# Shaping a nanobody to a Bacillales transcriptional repressor

A surface that mixes hydrocarbon with charged and hydroxyl groups poses a chemical problem: a binder has to cover the oily parts without stranding the polar ones away from water. The target here, a transcriptional repressor from Bacillales or possibly one domain of it, presents such a mixture across its helices and loops.

Target sequence: MDDHIVSVTQQVKHLGKRLTIQRRAVLLLMLTTRKFYTAKDIYHALKNEMPNITLSTVYTSLRFFVKMGIFKEHVHHDSPNQFECVVTMDEIQLPEVI

Starting nanobody (VHH): QVQLVESGGGLVQAGGSLRLSCAASGLTLSRYAMGWFRQAPGKEREFVAAISVLGSTNYADSVKGRFTISRDNSKNTQYLQMNSLKPEDTAVYYCAALDPIRRVSAENVEYWGQGTQVTVSS

A model of the two together, with the target as the first chain:
């Protein structure tokens, strides 16, 4: 595990009490995969479990983890931006639900 | 090496019940959306049921209220409880490990099981 990944894991661990249920759900989904997804992909995946979730909430959650260095945002001119998780589930401890 | 191995199929009278199991090896089942598809002779493979990484379930209209998908992560196994079976449910049932985020469809299946025959007599 490189030093960047360890630092990100520690940051998420320290913020565990402050993660909303929506942010935790976005994190858990993205930790399962190395593929690129749009906010709409994530929104549709979460809608069945969280019927009241909005696309805006999904975007803000994704951008929160981009700022933390856990996700990376890929900007595209002619298509929706895509997000990827740059850490693995084995490289991060999942925050506890508060 | 990934394997999905179905069991629990067989012959049952209409109105009866069966429980299918799918044991996974070579993958951690909790990291996938898991599902069941079925294929009757001469027909295309069709969606039956799925369970997301987060535990949300989705069912084909033809099986809603009769079938229940579940999983046991400690056994790396998923299940399909099939109640009130009809002759129309006769098919080979396939376990599927699906992309955890993309929509549920056969195109997004990453691994298939070998299939188990379910035959419902009238």
């Amino acid at each position: 595990m490189d030093d960047h990944i360890v630092s990100v894991t520690q940051q998420v661990k320290h913020l565990g009490k402050r993660l909303t249920i929506q942010r935790r759900a976005v994190l858990l989904l993205m930790l399962t995969t190395r593929k690129f997804y749009t906010a709409k992909d994530i929104y549709h995946a979460l809608k069945n479990e969280m019927p009241n979730i909005t696309l805006s909430t999904v975007y803000t959650s994704l951008r929160f983890f981009v700022k933390m260095g856990i996700f990376k945002e890929h900007v595209h001119h002619d298509s929706p931006n895509q997000f990827e998780c740059v850490v693995t589930m084995d490289e991060i401890q999942l925050p506890e639900v508060i | 090496q990934v394997q999905l191995v179905e069991s629990g199929g067989g012959l049952v009278q209409a109105g009866g019940s069966l429980r299918l199991s799918c044991a996974a090896s070579g993958l951690t089942l909790s990291r996938y959306a898991m599902g069941w598809f079925r294929q009757a002779p001469g027909k295309e493979r069709e969606f039956v049921a799925a369970i997301s990484v987060l535990g949300s379930t989705n069912y084909a209209d033809s099986v809603k209220g009769r079938f229940t998908i579940s999983r046991d992560n400690s056994k790396n196994t998923q299940y399909l409880q099939m109640n009130s079976l009809k002759p129309e449910d006769t098919a080979v049932y396939y376990c599927a490990a699906l992309d955890p985020i993309r929509r549920v469809s056969a195109e997004n299946v990453e691994y298939w099981g070998q299939g188990t025959q379910v035959t419902v007599s009238s």

All structures and binding effects come from a model, and none has been checked by experiment. Residues are numbered sequentially along each chain, not by an antibody scheme. Each round makes substitutions in the reference, the best design so far. The first reference is the starting nanobody, which the model cannot place on the target with confidence.

## Round 1: Leu54Val/Ser56Gly/Pro100Glu

Predicted affinity is lower with Leu54Val/Ser56Gly/Pro100Glu. The substitutions shorten two CDR2 side chains and replace a rigid CDR3 proline with an acid. Neither design has a dependable pose, so no contact explains the loss, and the starting sequence remains the reference.

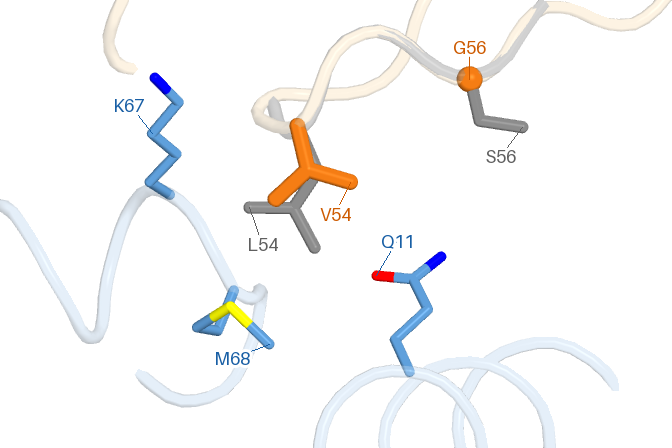
Leu54Val/Ser56Gly near target Gln11, Lys67 and Met68, with the old binder overlaid on the new pose, old side chains in gray, new ones in orange and target residues in blue. These views use one predicted model apiece and draw its polar contacts as dashes; some don't hold up in repeat predictions, and the text doesn't count them.

## Round 2: Arg102Met

Arg102Met is inferior by the score. A flexible, neutral side chain takes the place of a positive charge in CDR3, but the binder's placement stays uncertain and the substitution is dropped.

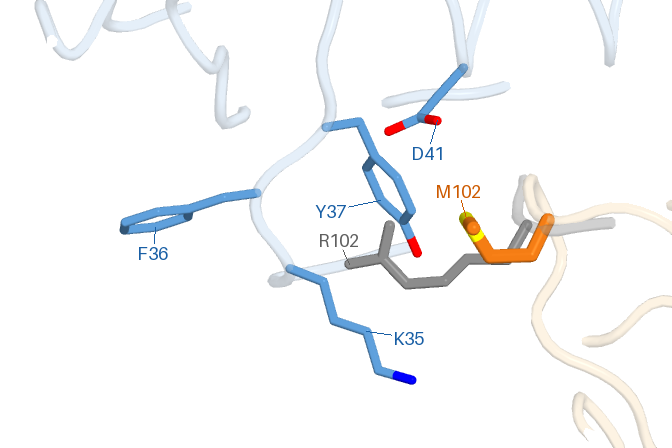
Arg102Met with target Lys35, Phe36, Tyr37 and Asp41.

## Round 3: Arg31Tyr/Arg102Tyr

With Arg31Tyr/Arg102Tyr, predicted binding is reduced. Trading arginines in CDR1 and CDR3 for aromatic rings yields no credible interface to interpret, and both arginines stay.

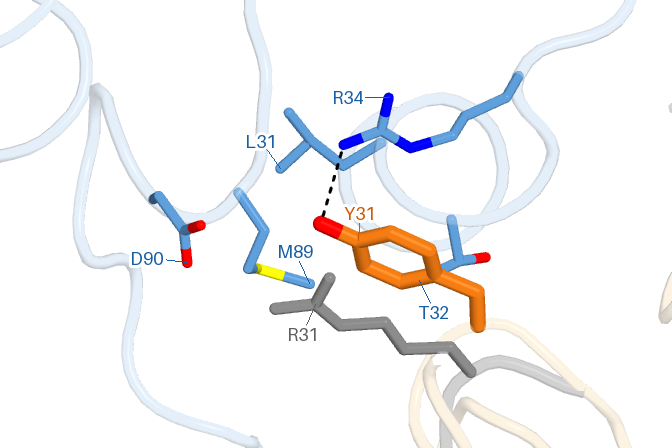
Arg31Tyr with target Thr32, Arg34, Met89 and Asp90.

## Round 4: Pro100Lys/Ile101Pro

Pro100Lys/Ile101Pro lowers predicted affinity. The pair moves a proline one step along CDR3, adds a charge and removes a branched hydrophobic side chain. The pose is still unresolved, and the reference stands.

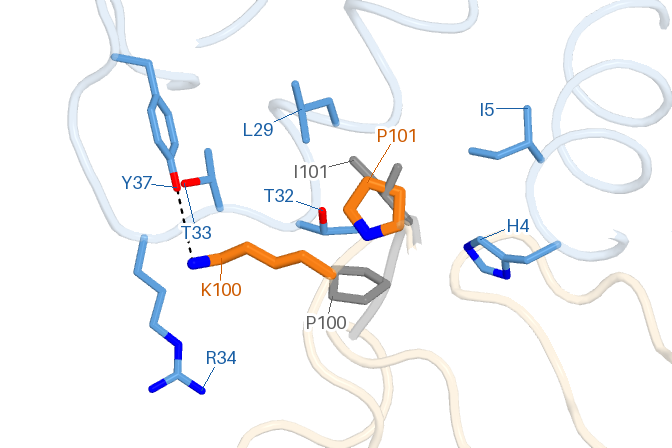
Pro100Lys/Ile101Pro near target Leu29, Thr33 and Tyr37, with the old binder overlaid on the new pose.

## Round 5: Pro100Ile

Pro100Ile also proves inferior by the score and is discarded. Every replacement of Pro100 so far frees the backbone from its ring, which might matter for loop shape, but there are no reliable contacts to support that idea.

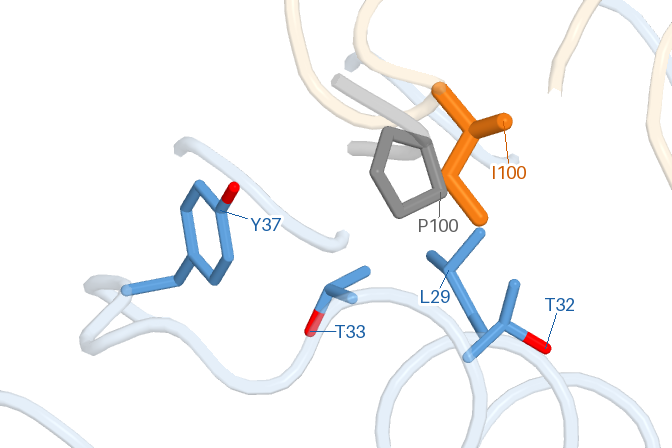
Pro100Ile with target Leu29, Thr32, Thr33 and Tyr37.

## Round 6: Gly55Asp/Asp99Leu

Gly55Asp/Asp99Leu reduces predicted binding. CDR2 gains an acid in place of a flexible glycine, while CDR3 loses one. With the complex still ill defined, the cause is unknown, and neither substitution is kept.

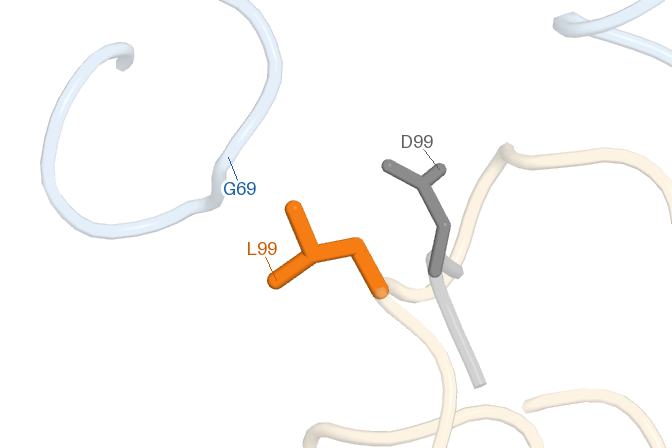
Asp99Leu near target Gly69, with the old binder overlaid on the new pose.

## Round 7: Ser52Asp/Leu54Asp/Arg102Leu

For Ser52Asp/Leu54Asp/Arg102Leu, predicted affinity is again lower. A more acidic CDR2 and a less basic CDR3 bring no trustworthy pose, so the starting sequence continues as the reference.

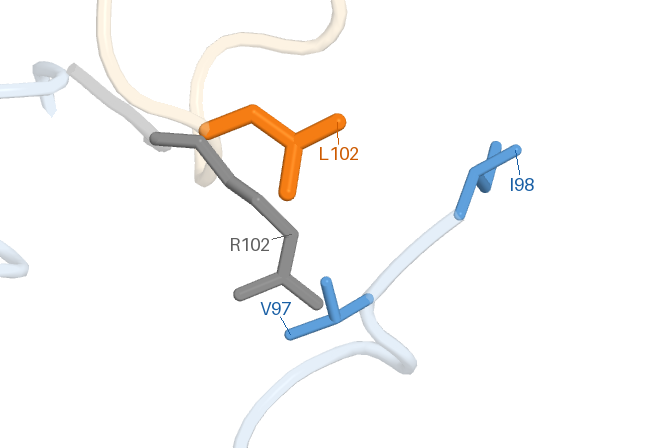
Arg102Leu near target Val97 and Ile98, with the old binder overlaid on the new pose.

## Round 8: Tyr32Val/Arg102Met/Tyr111Asp

Predicted binding is greatly improved by Tyr32Val/Arg102Met/Tyr111Asp, which becomes the reference. The nanobody now has a defined pose, with Met102 of CDR3 lying against target Tyr37 and Asp41. Methionine's pliable side chain is well suited to resting on an aromatic ring.

Neither Val32 in CDR1 nor Asp111 in CDR3 holds a consistent contact. Yet Arg102Met alone was unfavorable in round 2, so the gain needs at least one of them, perhaps through an effect on loop conformation.

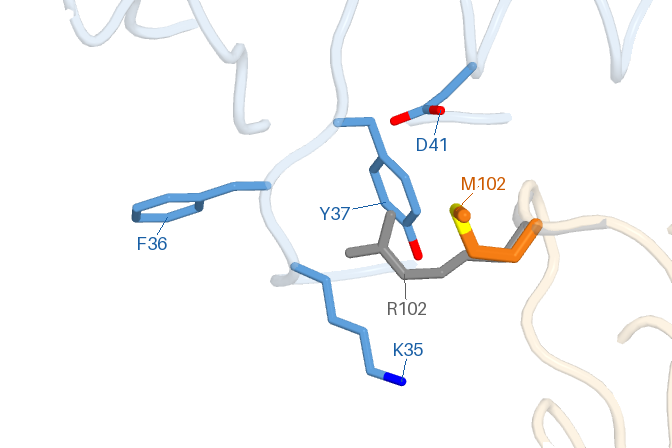
Arg102Met with target Lys35, Phe36, Tyr37 and Asp41.

## Round 9: Ser52Glu/Ser56Met

Ser52Glu/Ser56Met is far inferior by the score. In the reference, both CDR2 serines sit by target Glu49, Ser52 grazing it and Ser56 resting against it. The variant loses its defined pose and is rejected. Repulsion between Glu52 and that acid is plausible, as is crowding by methionine, but this round cannot separate them.

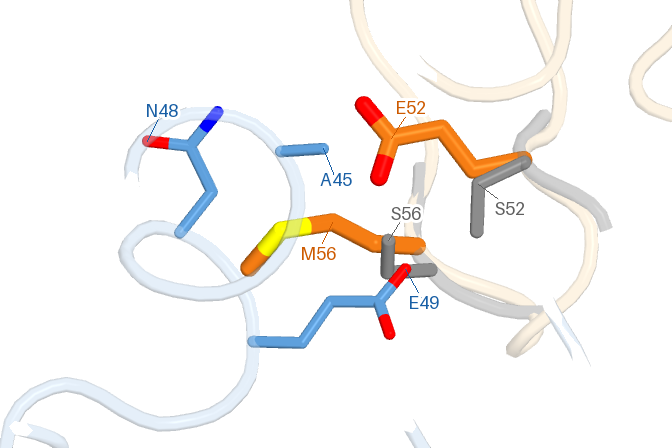
Ser52Glu/Ser56Met with target Ala45, Asn48 and Glu49.

## Round 10: Leu54Pro

Leu54Pro gives much lower predicted affinity. Leu54 of CDR2 lies against the target's helical Leu28 and Leu29 and also reaches Glu49. With proline, the model no longer settles on a placement. The ring probably gives up leucine-to-leucine packing and may distort the loop, so Leu54 stays.

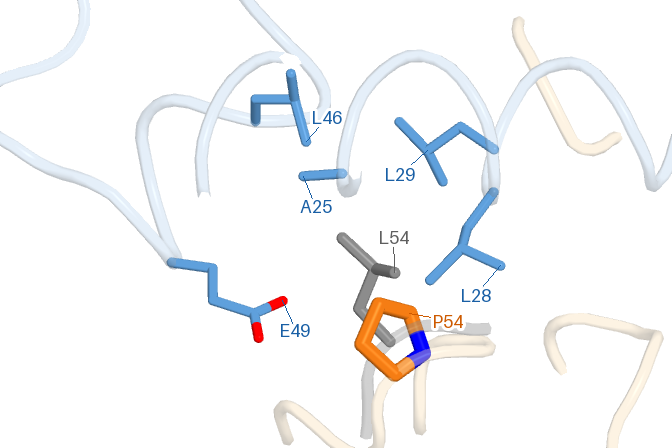
Leu54Pro overlaid on the earlier pose, with target Ala25, Leu28, Leu29 and Glu49.

## Round 11: Asp99Glu/Ile101Glu

Predicted binding is sharply reduced with Asp99Glu/Ile101Glu. In the reference CDR3, Asp99 forms a salt bridge with target Lys35 and both touches and hydrogen-bonds to Tyr37. Ile101 nestles among target Leu29, Tyr37, Asp41, Ile42 and Ala45.

The variant has no dependable pose and is set aside. Burying glutamate in a mostly nonpolar patch beside Asp41 would be costly, although lengthening Asp99 could also spoil its polar geometry.

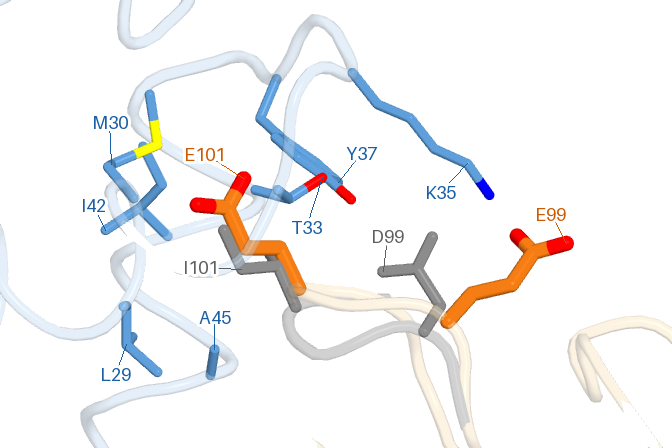
Asp99Glu/Ile101Glu overlaid on the earlier pose, with target Leu29, Lys35, Tyr37, Ile42 and Ala45.

## Round 12: Glu110Tyr

Glu110Tyr makes predicted affinity much higher and is carried forward. Glu110 of CDR3 had a salt bridge to target Lys35. Tyrosine instead lies against the target's loop residues Thr33 and Arg34, hydrogen-bonding to the Arg34 backbone and to Tyr37. A ring that both covers surface and makes directed bonds appears to be worth more here than the ion pair.

The rest of the interface adjusts. Binder Val53 shifts from target Thr32 to Leu29, Leu54 reaches Ala25, and Ile101 adds Thr33. Binder Arg31 loses its salt bridge to Asp90, and Met102 leaves Asp41.

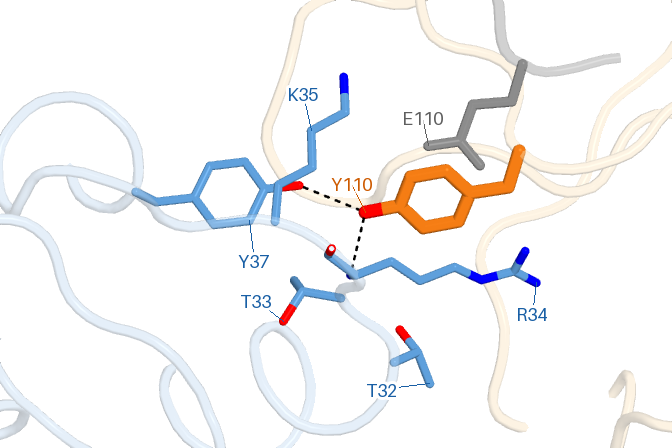
Glu110Tyr with target Thr33, Arg34, Lys35 and Tyr37.

## Round 13: Ile101Pro/Tyr110Arg/Asp111Gly

By the score, Ile101Pro/Tyr110Arg/Asp111Gly is far inferior. It removes the packing of Ile101, the ring and hydroxyl of Tyr110, and the salt bridge that Asp111 now makes with target Arg34. Arg110 would also bring positive charge toward that basic loop. The pose becomes uncertain, no single substitution can be blamed, and the reference is unchanged.

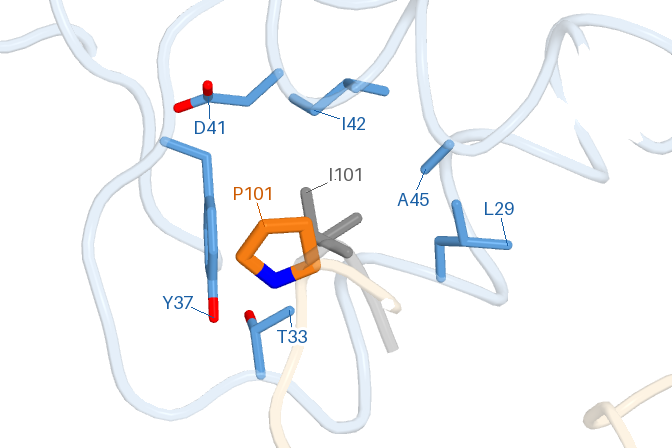
Ile101Pro overlaid on the earlier pose, with target Leu29, Thr33, Tyr37, Ile42 and Ala45.

## Round 14: Val32Tyr/Ser52Pro

Val32Tyr/Ser52Pro improves predicted binding and becomes the reference. Binder Val32 only brushed target Thr32, whereas the restored tyrosine packs against it. Ser52, by now hydrogen-bonded to target Glu49, gives way to a proline with no lasting contact. Binder Leu54 and Ser56 also let go of Glu49, while Pro100 gains target Leu29.

Better nonpolar packing or a stiffer CDR2 may outweigh the lost hydrogen bonds, but neither substitution is tested alone. Evidently the pose does not require Val32.

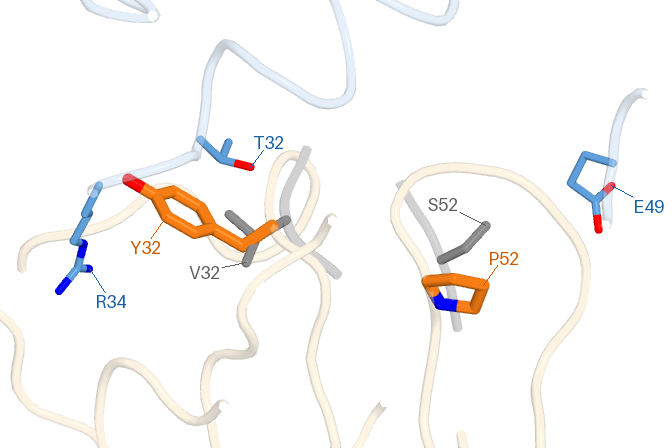
Val32Tyr/Ser52Pro with target Thr32, Arg34 and Glu49.

## Round 15: Val53Leu/Ile101Phe/Tyr110Thr

With Val53Leu/Ile101Phe/Tyr110Thr, predicted affinity is far lower. Val53 of CDR2 fits against target Leu28 and Leu29, and Ile101 occupies the neighboring patch, so larger side chains may crowd both. Threonine is probably too short to reproduce Tyr110's bonds. Any of these could explain why the placement is lost, and none is kept.

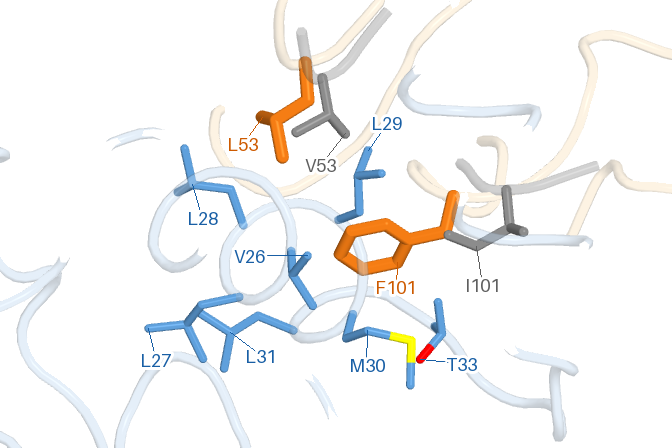
Val53Leu/Ile101Phe overlaid on the earlier pose, with target Leu28, Leu29 and Thr33.

## Round 16: Ile101Pro

Ile101Pro alone severely reduces predicted binding and leaves no reliable pose. Isoleucine bridges target Leu29, Thr33, Tyr37, Asp41, Ile42 and Ala45. Proline has less reach and constrains the backbone next to Pro100, so both filling and loop shape probably suffer. Ile101 is retained.

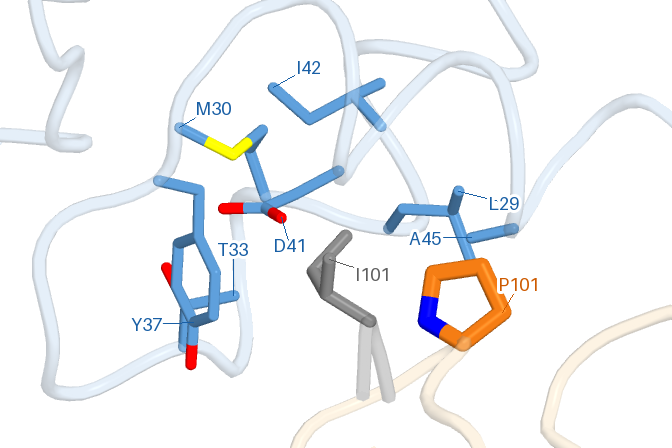
Ile101Pro overlaid on the earlier pose, with target Leu29, Thr33, Tyr37, Asp41, Ile42 and Ala45.

## Round 17: Tyr110Pro

Tyr110Pro is markedly inferior by the score and is not adopted. Proline offers neither a broad ring for target Thr33 and Arg34 nor a hydroxyl for hydrogen bonding, and the model loses the pose. This fits the poorer showing of glutamate here, and of the variants carrying arginine or threonine.

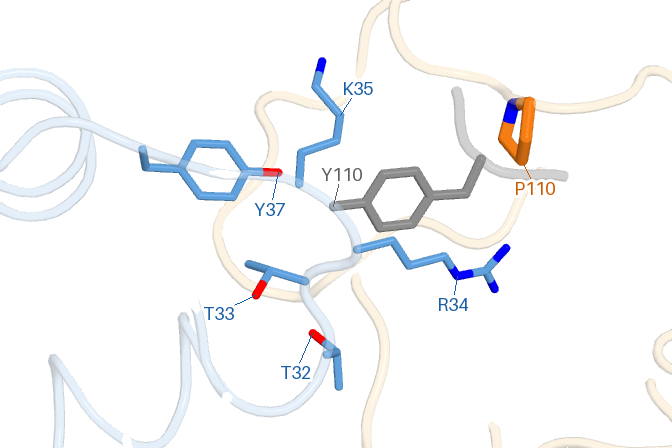
Tyr110Pro overlaid on the earlier pose, with target Thr33, Arg34 and Tyr37.

## The resulting design

The best design is the round 14 reference, which differs from the start by Ser52Pro/Arg102Met/Glu110Tyr/Tyr111Asp. Its predicted affinity is much higher, and its interface is modelled with confidence.

Final sequence: QVQLVESGGGLVQAGGSLRLSCAASGLTLSRYAMGWFRQAPGKEREFVAAIPVLGSTNYADSVKGRFTISRDNSKNTQYLQMNSLKPEDTAVYYCAALDPIMRVSAENVYDWGQGTQVTVSS

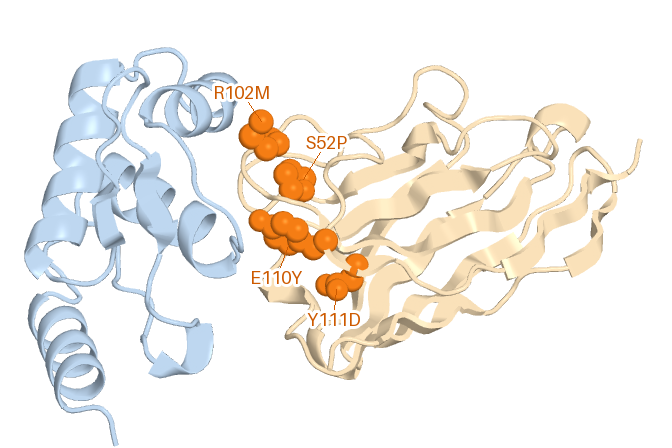
The final complex, with the target in pale blue, the binder in pale orange and side chains that differ from the start as orange spheres.

## What this target wants

The predictions favor aliphatic side chains on the target's helical face. Binder Ile101 fills the patch between Leu29, Tyr37, Ile42 and Ala45, with Pro100 alongside on Leu29 and Thr33. Val53 and Leu54 together cover target Ala25, Leu28 and Leu29.

At the target loop from Thr33 to Tyr37, they favor packing combined with polar bonds. Binder Tyr110 supplies both, Asp99 hydrogen-bonds to Tyr37, Met102 rests on that ring, and Asp111 pairs with Arg34. At the edge, binder Tyr32 meets target Thr32 and Arg31 meets Met89. Contacts with target Glu49 and a salt bridge to Lys35 appear dispensable.

The clearest thing to avoid is proline at binder positions 54, 101 or 110, each of which sharply reduces predicted binding on its own. Charge or extra bulk at 101, and an acid at 52 near target Glu49, also look unfavorable, though that evidence comes only from combined substitutions.